Student: One glutamate, on a helix of this ParA family protein from Bacillota, takes hydrogen bonds all along the starting nanobody's CDR2 loop.

Here is the target: MKLKKSKKIMAYSTKGGVGKSTSLLTIAQYFSKKGYRICIIDADPQANLSKTILKDEVFKDEYLSMTDLFSAKVDCEKVHKAIYNVTDNLDIIGSSLALVNSEQLVRSNTMCDQGRIINKITQCIEDEYDIILLDFNPFPSLLTTNGFIASDFVIIPTTCDEWAADGVATTLSQIYQVIEGFGKEIKYKVLINQKSRNKDDRAFEEEINAQLNADQLFKTNIHYQAKPFKNKDICVTDFNKGNTTVGQEWQSVLDEIEREVLR

And here is the starting binder: QVQLVESGGGMVQPGGSLRLSCAASGFTFGSYPMSWVRRAPGKGPEWVSYITGRGSYTDYADSVKGRFTISRDNAKNTLYLQMNSLKPEDTALYYCARNGGSYHEGALGIWGQGTQVTVSS

Computed backbone of the complex, before any changes:
Amino acid sequence: MKLKKSKKIMAYSTKGGVGKSTSLLTIAQYFSKKGYRICIIDADPQANLSKTILKDEVFKDEYLSMTDLFSAKVDCEKVHKAIYNVTDNLDIIGSSLALVNSEQLVRSNTMCDQGRIINKITQCIEDEYDIILLDFNPFPSLLTTNGFIASDFVIIPTTCDEWAADGVATTLSQIYQVIEGFGKEIKYKVLINQKSRNKDDRAFEEEINAQLNADQLFKTNIHYQAKPFKNKDICVTDFNKGNTTVGQEWQSVLDEIEREVLR
Amino acid sequence: QVQLVESGGGMVQPGGSLRLSCAASGFTFGSYPMSWVRRAPGKGPEWVSYITGRGSYTDYADSVKGRFTISRDNAKNTLYLQMNSLKPEDTALYYCARNGGSYHEGALGIWGQGTQVTVSS
Repeated sequence: MKLKKSKKIMAYSTKGGVGKSTSLLTIAQYFSKKGYRICIIDADPQANLSKTILKDEVFKDEYLSMTDLFSAKVDCEKVHKAIYNVTDNLDIIGSSLALVNSEQLVRSNTMCDQGRIINKITQCIEDEYDIILLDFNPFPSLLTTNGFIASDFVIIPTTCDEWAADGVATTLSQIYQVIEGFGKEIKYKVLINQKSRNKDDRAFEEEINAQLNADQLFKTNIHYQAKPFKNKDICVTDFNKGNTTVGQEWQSVLDEIEREVLR
Repeated sequence: QVQLVESGGGMVQPGGSLRLSCAASGFTFGSYPMSWVRRAPGKGPEWVSYITGRGSYTDYADSVKGRFTISRDNAKNTLYLQMNSLKPEDTALYYCARNGGSYHEGALGIWGQGTQVTVSS
């Protein structure tokens, strides 16, 4: 299956523990099995996603990552050299802690287009992939600004905690700044994750609905599940083998993404 | 089981041309980048060329740029190397290889048994 044009999807939140990387892995697993060509770009200096997927590779001397690519002048040859195969239809460009240093070097260079570096990196590979998935650290930074500028769609996982609602509002402010400052149209949707049945969760839903239009939310919420799906060897989950409420909820979210973003 | 079978080698005069083929099986061919690697008599392996899974990006060793063209037909699970303006120093056993975990390691990943190219007058 091949799209007419590559789509870049960012998962973002201002708070950890909301299921951001799990959401990206779920999207990657589902669509790669449908035949979409997918590259994950890990731009989180903690590199948890890269360590999970690439395991021992991230410790080798020859390892190339976003640390080597995030620079004032993007080198497409180096970008292609940093691609690692995960499984059929799924590749990754990983991260490392030293990405913090690369970001700082770029920030100190006032003569380059600091906000479009990741967009240029994606342009090196956009003819090779249908979907490019972008993962970032949870805090606002030059890296996350690059993510907003490069992305066609932003998924914003949150929880029914008042603290997570405060994080969603902050994320929306950043998206609006990109829209106004650069004229780039960004489509986004909030995903309510780890939902429970309690009274506080209903109050949270009311707060989110007051801040967001109905088309800024996924129609299906993901309920809490203590043990999320995970394939330890390739970090993918097969939703078709699980008959769970959470698996069915994810199927509905993925169908919405395909219909509204990939179509 | 993953299998790569090279063909199309032979003897040719300097300035001549050959087209190498590599038949791939046992994996989703279009999902993986591929390389050509050669081994000249008495020498170690030398990377020759690289192509991405959809063919959107190619790269060549300096020694073959402008003379060799890598291509692929994903419908036929076949990798090609068009070799023009051949020189005696191109004499080698040519292997196709599926790139593995990285660009560099992929040139040393899974490869076939090779096809001999001999350029002599």

Tutor: That is target Glu128, numbering each chain sequentially rather than by an antibody scheme. Every structure and outcome we discuss is computed, and none has been checked by experiment.

Student: The binder's His104, in CDR3, rests against target Lys81. Would H104E disrupt binding?

Tutor: Yes, predicted binding is badly disrupted. The variant has no reliable placement on the target, so contacts cannot explain why. The starting design remains the incumbent, our best so far.

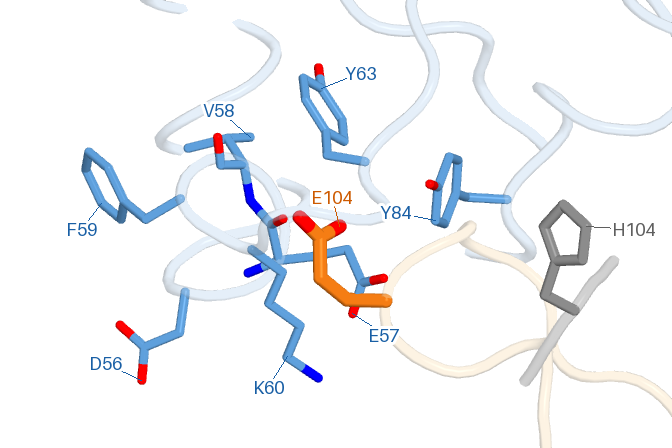
H104E is laid onto the earlier pose near target Glu57, Lys60 and Tyr84, with the old side chain gray, the new one orange and target residues blue. In every panel, a dashed line is a polar contact in that particular model; the discussion ignores those that don't recur across predictions.

Student: Tyr57 in CDR2 touches target His80. Is Y57F deleterious?

Tutor: No, it is predicted to be about neutral. Phe57 touches target Glu77 as well as His80, while target Asp88 gains contact with binder Tyr32 and loses its hydrogen bond to binder Thr28. The hydroxyl seems dispensable, but the incumbent stays.

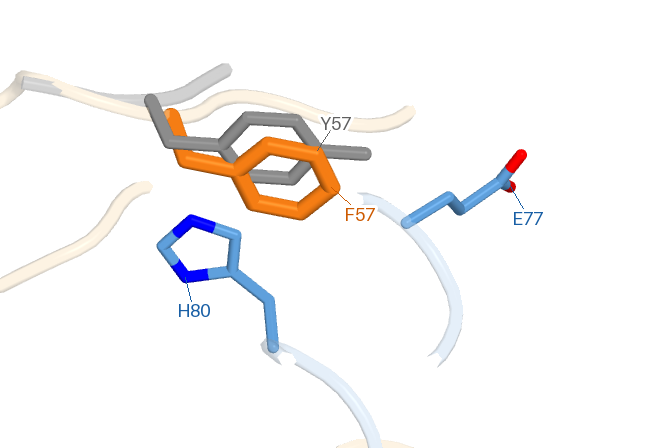
Y57F is shown beside target Glu77 and His80.

Student: Arg54 in CDR2 lies against target Lys2, Arg37 and Glu128, bonds to Glu128 through its backbone, and forms a salt bridge with Asp130. Is R54K better, worse or a tie?

Tutor: Worse, by prediction, and no dependable pose emerges. Lysine keeps the charge, so arginine's reach or its broad guanidinium group may matter. Arg54 stays.

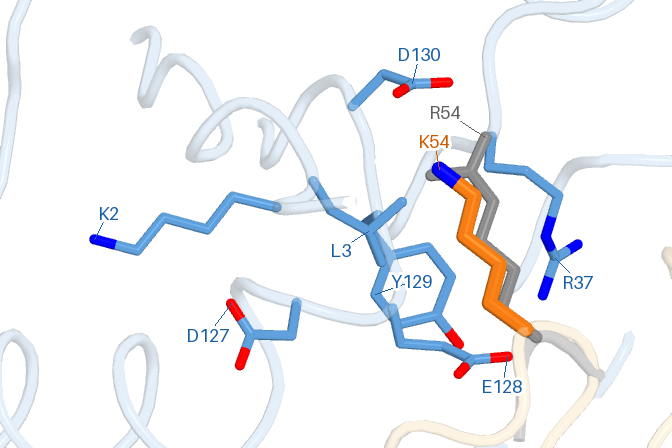
R54K is shown with target Lys2, Arg37, Glu128 and Asp130.

Student: Next door, the binder's Gly53 makes a backbone hydrogen bond to target Glu128. Which direction does binding move with G53R?

Tutor: Upward, in the prediction. Arg53 keeps that bond, lies against target Arg37 and forms a salt bridge with target Asp91. The pose shifts: binder Ser56 engages Glu128 more closely, while Thr28 and Ser31 in CDR1 lose hydrogen bonds. The new contacts plausibly outweigh those losses and the repulsion between arginines. This variant becomes the incumbent.

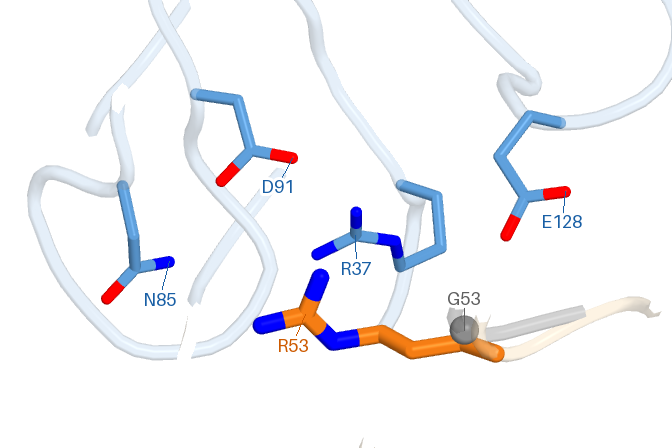
G53R is shown with target Arg37, Asp91 and Glu128.

Student: Ser102 in CDR3 sits against target Tyr84 and Asn85. Would S102N give a stronger or weaker binder?

Tutor: Weaker, as modelled. Asn102 keeps Tyr84 but loses Asn85, and binder Asp59 loses a salt bridge to target Lys81. The larger amide may fit poorly against this strand, so Ser102 stays.

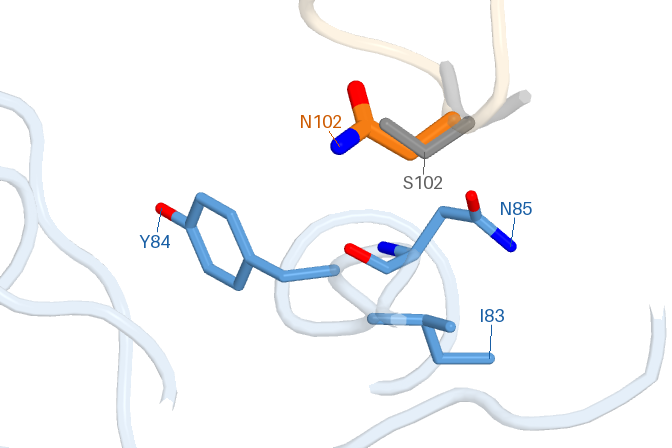
S102N is shown beside target Ile83, Tyr84 and Asn85.

Student: Ser56 in CDR2 touches target Asp127 and hydrogen-bonds to Glu128. Would S56H disrupt binding?

Tutor: Yes, computed binding falls sharply, and the replacement is dropped. Yet His56 keeps the hydrogen bonds to Glu128 and adds one to Asp127's backbone. It does lose serine's snug fit against Glu128, but the contacts hardly explain so large a fall.

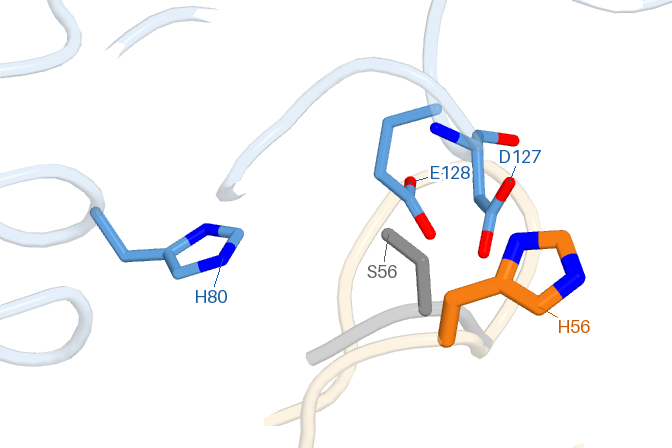
S56H is shown with target His80, Asp127 and Glu128.

Student: With Arg53 present, the binder's Tyr57 touches target Glu77 and His80. Is Y57F deleterious here?

Tutor: No, it is predicted to be advantageous. Phe57 keeps both contacts, and binder Gly55 gains a backbone hydrogen bond to target Glu128. Since this replacement was neutral earlier, losing the hydroxyl perhaps helps the loop settle only in the shifted pose. The incumbent now carries Arg53 and Phe57.

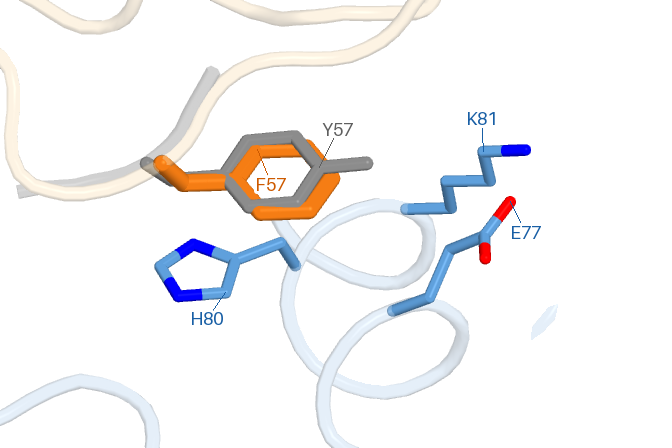
Y57F is shown beside target Glu77, His80 and Lys81.

Student: Consider R53A, F57Y and A107P together. Binder Arg53 meets target Arg37 and Asp91, Phe57 meets target Glu77 and His80, and Ala107 in CDR3 has no lasting contact. Better, worse or tie?

Tutor: Much worse, by prediction. The pose shifts, and Ala53 offers a backbone bond to Glu128 but no salt bridge. Tyr57 keeps its neighbours, Pro107 makes no lasting contact, and binder Gly55 loses its bond. Giving up the earlier gains may be responsible, though no single replacement can be blamed. The incumbent stands.

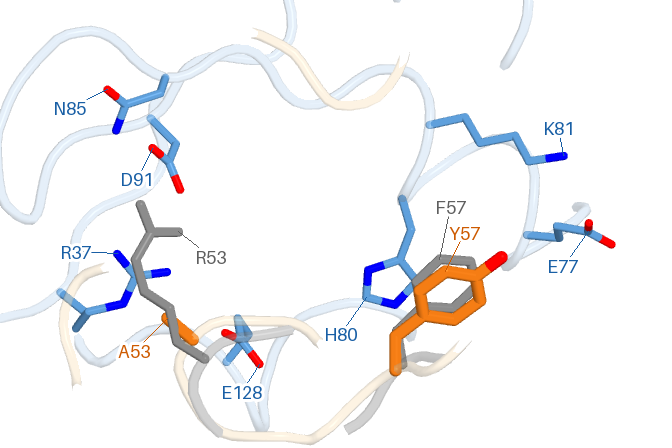
R53A and F57Y are shown with target Arg37, Glu77, His80, Asp91 and Glu128.

Student: Pro33 in CDR1 has no consistent contact with the target. Which way does binding move with P33H?

Tutor: Steeply downward, as computed. His33 finds no consistent partner either, so the contacts offer no explanation. Crowding or an altered loop shape is possible. The incumbent is unchanged.

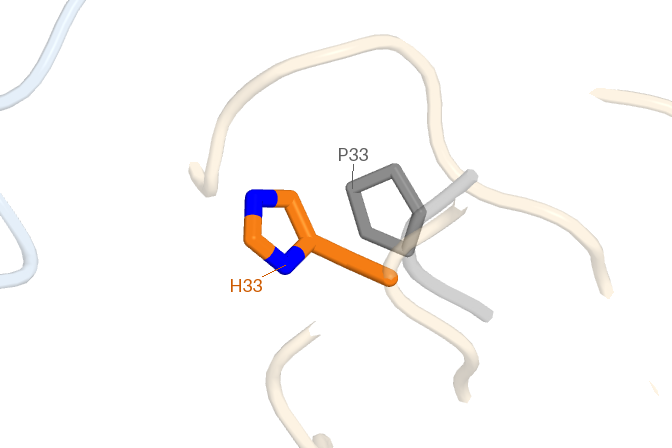
P33H is shown with no target residue close enough to draw.

Student: The binder's His104 now touches target Tyr84 and hydrogen-bonds to Lys81's backbone. Would H104E make this incumbent stronger or weaker?

Tutor: Far weaker, the prediction says, again without a trustworthy pose. Glutamate cannot donate a hydrogen bond as histidine can, which might matter in this arrangement. The variant is set aside.

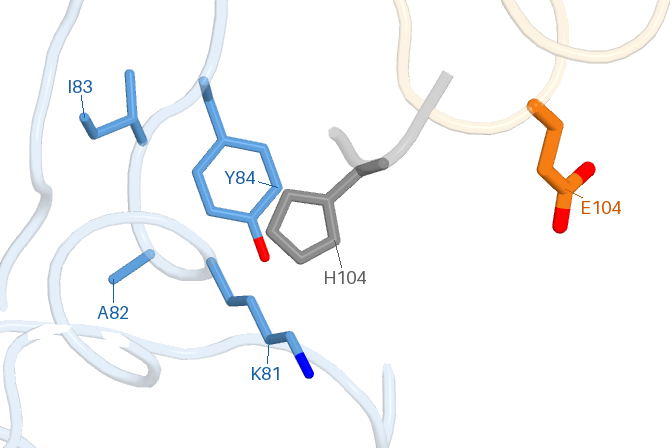
H104E is laid onto the earlier pose beside target Lys81, Ile83 and Tyr84.

Student: The binder's Phe57 leans on target Glu77 and His80. Would F57T disrupt binding?

Tutor: Yes, severely, in the prediction, and the variant cannot be placed with confidence. Both tyrosine and phenylalanine cover this helix surface, so small, branched threonine probably lacks the necessary reach and flat face. Phe57 stays.

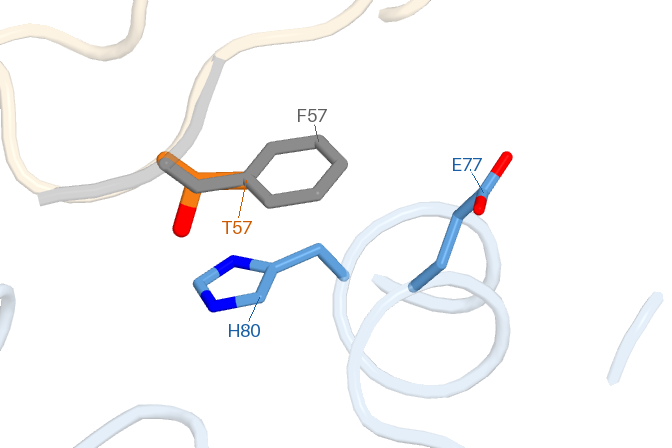
F57T is laid onto the earlier pose beside target Glu77 and His80.

Student: Take P33H, R53A and H104E together. Binder Pro33 has no regular partner, Arg53 meets target Arg37 and Asp91, and His104 meets target Lys81 and Tyr84. Is the combination deleterious?

Tutor: No, it is predicted to be advantageous, and it becomes the incumbent. The pose shifts. His33 hydrogen-bonds to target Asp91 and Tyr129 and touches Glu128, Ala53's backbone bonds to Glu128, and Glu104 forms a salt bridge with target Lys81. Binder Ser31 regains its bonds to target Arg37 and Asn89, although binder Asp59 loses its salt bridge and Gly55 and Ser56 lose backbone bonds.

P33H and H104E each fare far worse alone, so the replacements appear to depend on one another. Perhaps removing the long arginine lets histidine reach Asp91, in a pose that also brings Glu104 to Lys81. The credit belongs to the set.

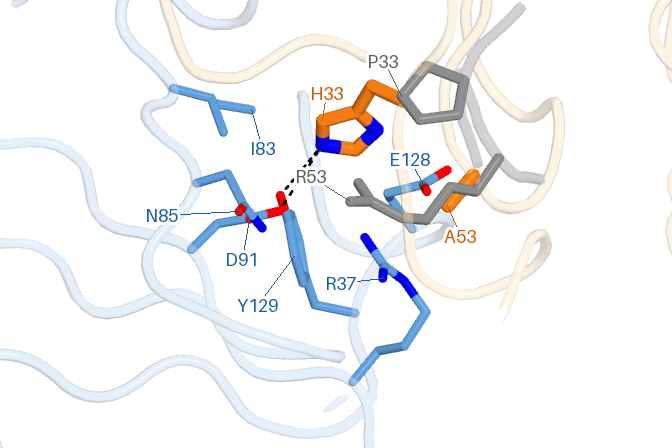
R53A and P33H are shown with target Arg37, Asp91, Glu128 and Tyr129.

Student: What about A53R, S56G and L108D? Binder Ala53 and Ser56 both hydrogen-bond to target Glu128, Ser56 also touches target Asp127, and Leu108 in CDR3 has no persistent contact. Better, worse or tie?

Tutor: Far worse, as modelled, with no credible pose to inspect. Arginine might compete with His33 for space, glycine removes a bonding hydroxyl, and aspartate might unsettle CDR3. These possibilities cannot be separated, and the incumbent stands.

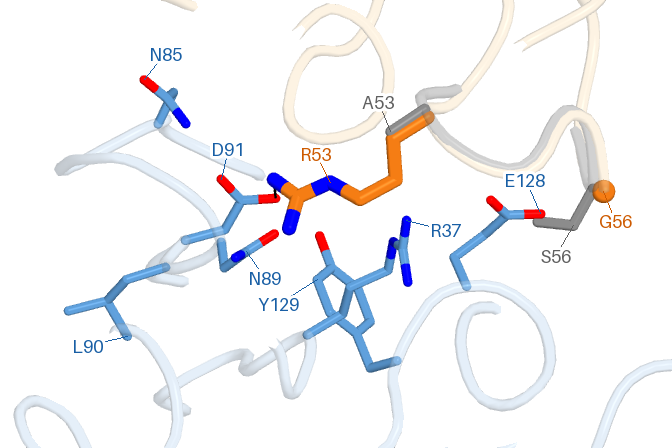
A53R and S56G are shown with target Arg37, Asp91, Glu128 and Tyr129.

Student: In CDR3, Gly101 grazes target Ile83 and Tyr84, Ser102 hydrogen-bonds to target Lys81's backbone, and Tyr103 rests on target His80 and Lys81. Which direction does binding move with G101A, S102P and Y103T?

Tutor: Sharply downward, by prediction. Ala101 holds no steady contact, Pro102 touches Lys81 and Tyr84 without the hydrogen bond, and Thr103 only brushes target Glu62. Binder Glu104 also loses its salt bridge. The loop probably no longer fits around Lys81, though the cause could lie with any of the replacements. None is kept.

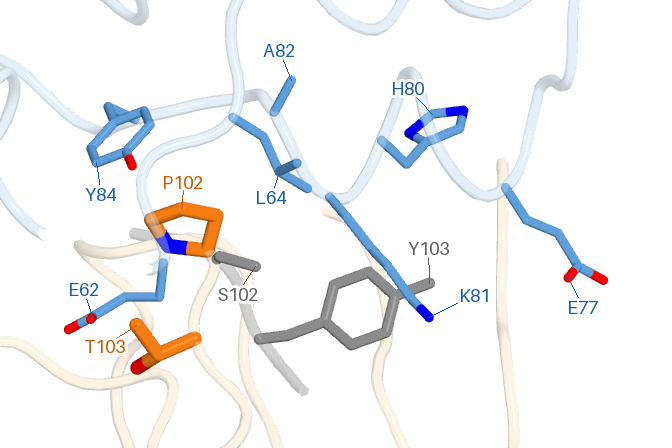
S102P and Y103T are shown with target Glu62, His80, Lys81 and Tyr84.

Student: Which design is best overall?

Tutor: The incumbent carrying P33H, G53A, Y57F and H104E relative to the start. Its predicted binding is far better than the starting design's, and its interface is modelled with confidence.

Its sequence is: QVQLVESGGGMVQPGGSLRLSCAASGFTFGSYHMSWVRRAPGKGPEWVSYITARGSFTDYADSVKGRFTISRDNAKNTLYLQMNSLKPEDTALYYCARNGGSYEEGALGIWGQGTQVTVSS

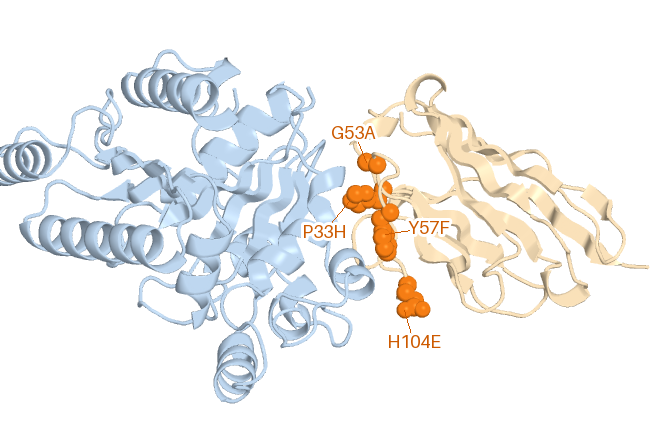
The whole final complex shows the target in pale blue, the binder in pale orange and the side chains that differ from the start as orange spheres.

Student: So what does this target want from a binder?

Tutor: The predictions favor a CDR2 that surrounds target Glu128 with hydrogen bonds, from the small hydroxyl side chains of Thr52 and Ser56 and the backbone at 53 and 54. They favor arginine at binder position 54, reaching target Asp130, and an aromatic ring at 57, preferably phenylalanine, against target Glu77 and His80.

Target Asp91 seems to reward a partner, either binder Arg53 or, better, His33 accompanied by Ala53 and Glu104. In CDR1, Ser31 and Tyr32 supply hydrogen bonds to target Asn89 and Asp88. In CDR3, Ser102's hydrogen bond, Tyr103's ring and Glu104's charge converge on target Lys81.

The predictions argue against lysine at binder position 54, histidine at 56, threonine at 57, asparagine at 102 and the combined replacement of 101 to 103 with alanine, proline and threonine. They also disfavor introducing His33 or Glu104 alone: here those side chains pay off only as part of a set.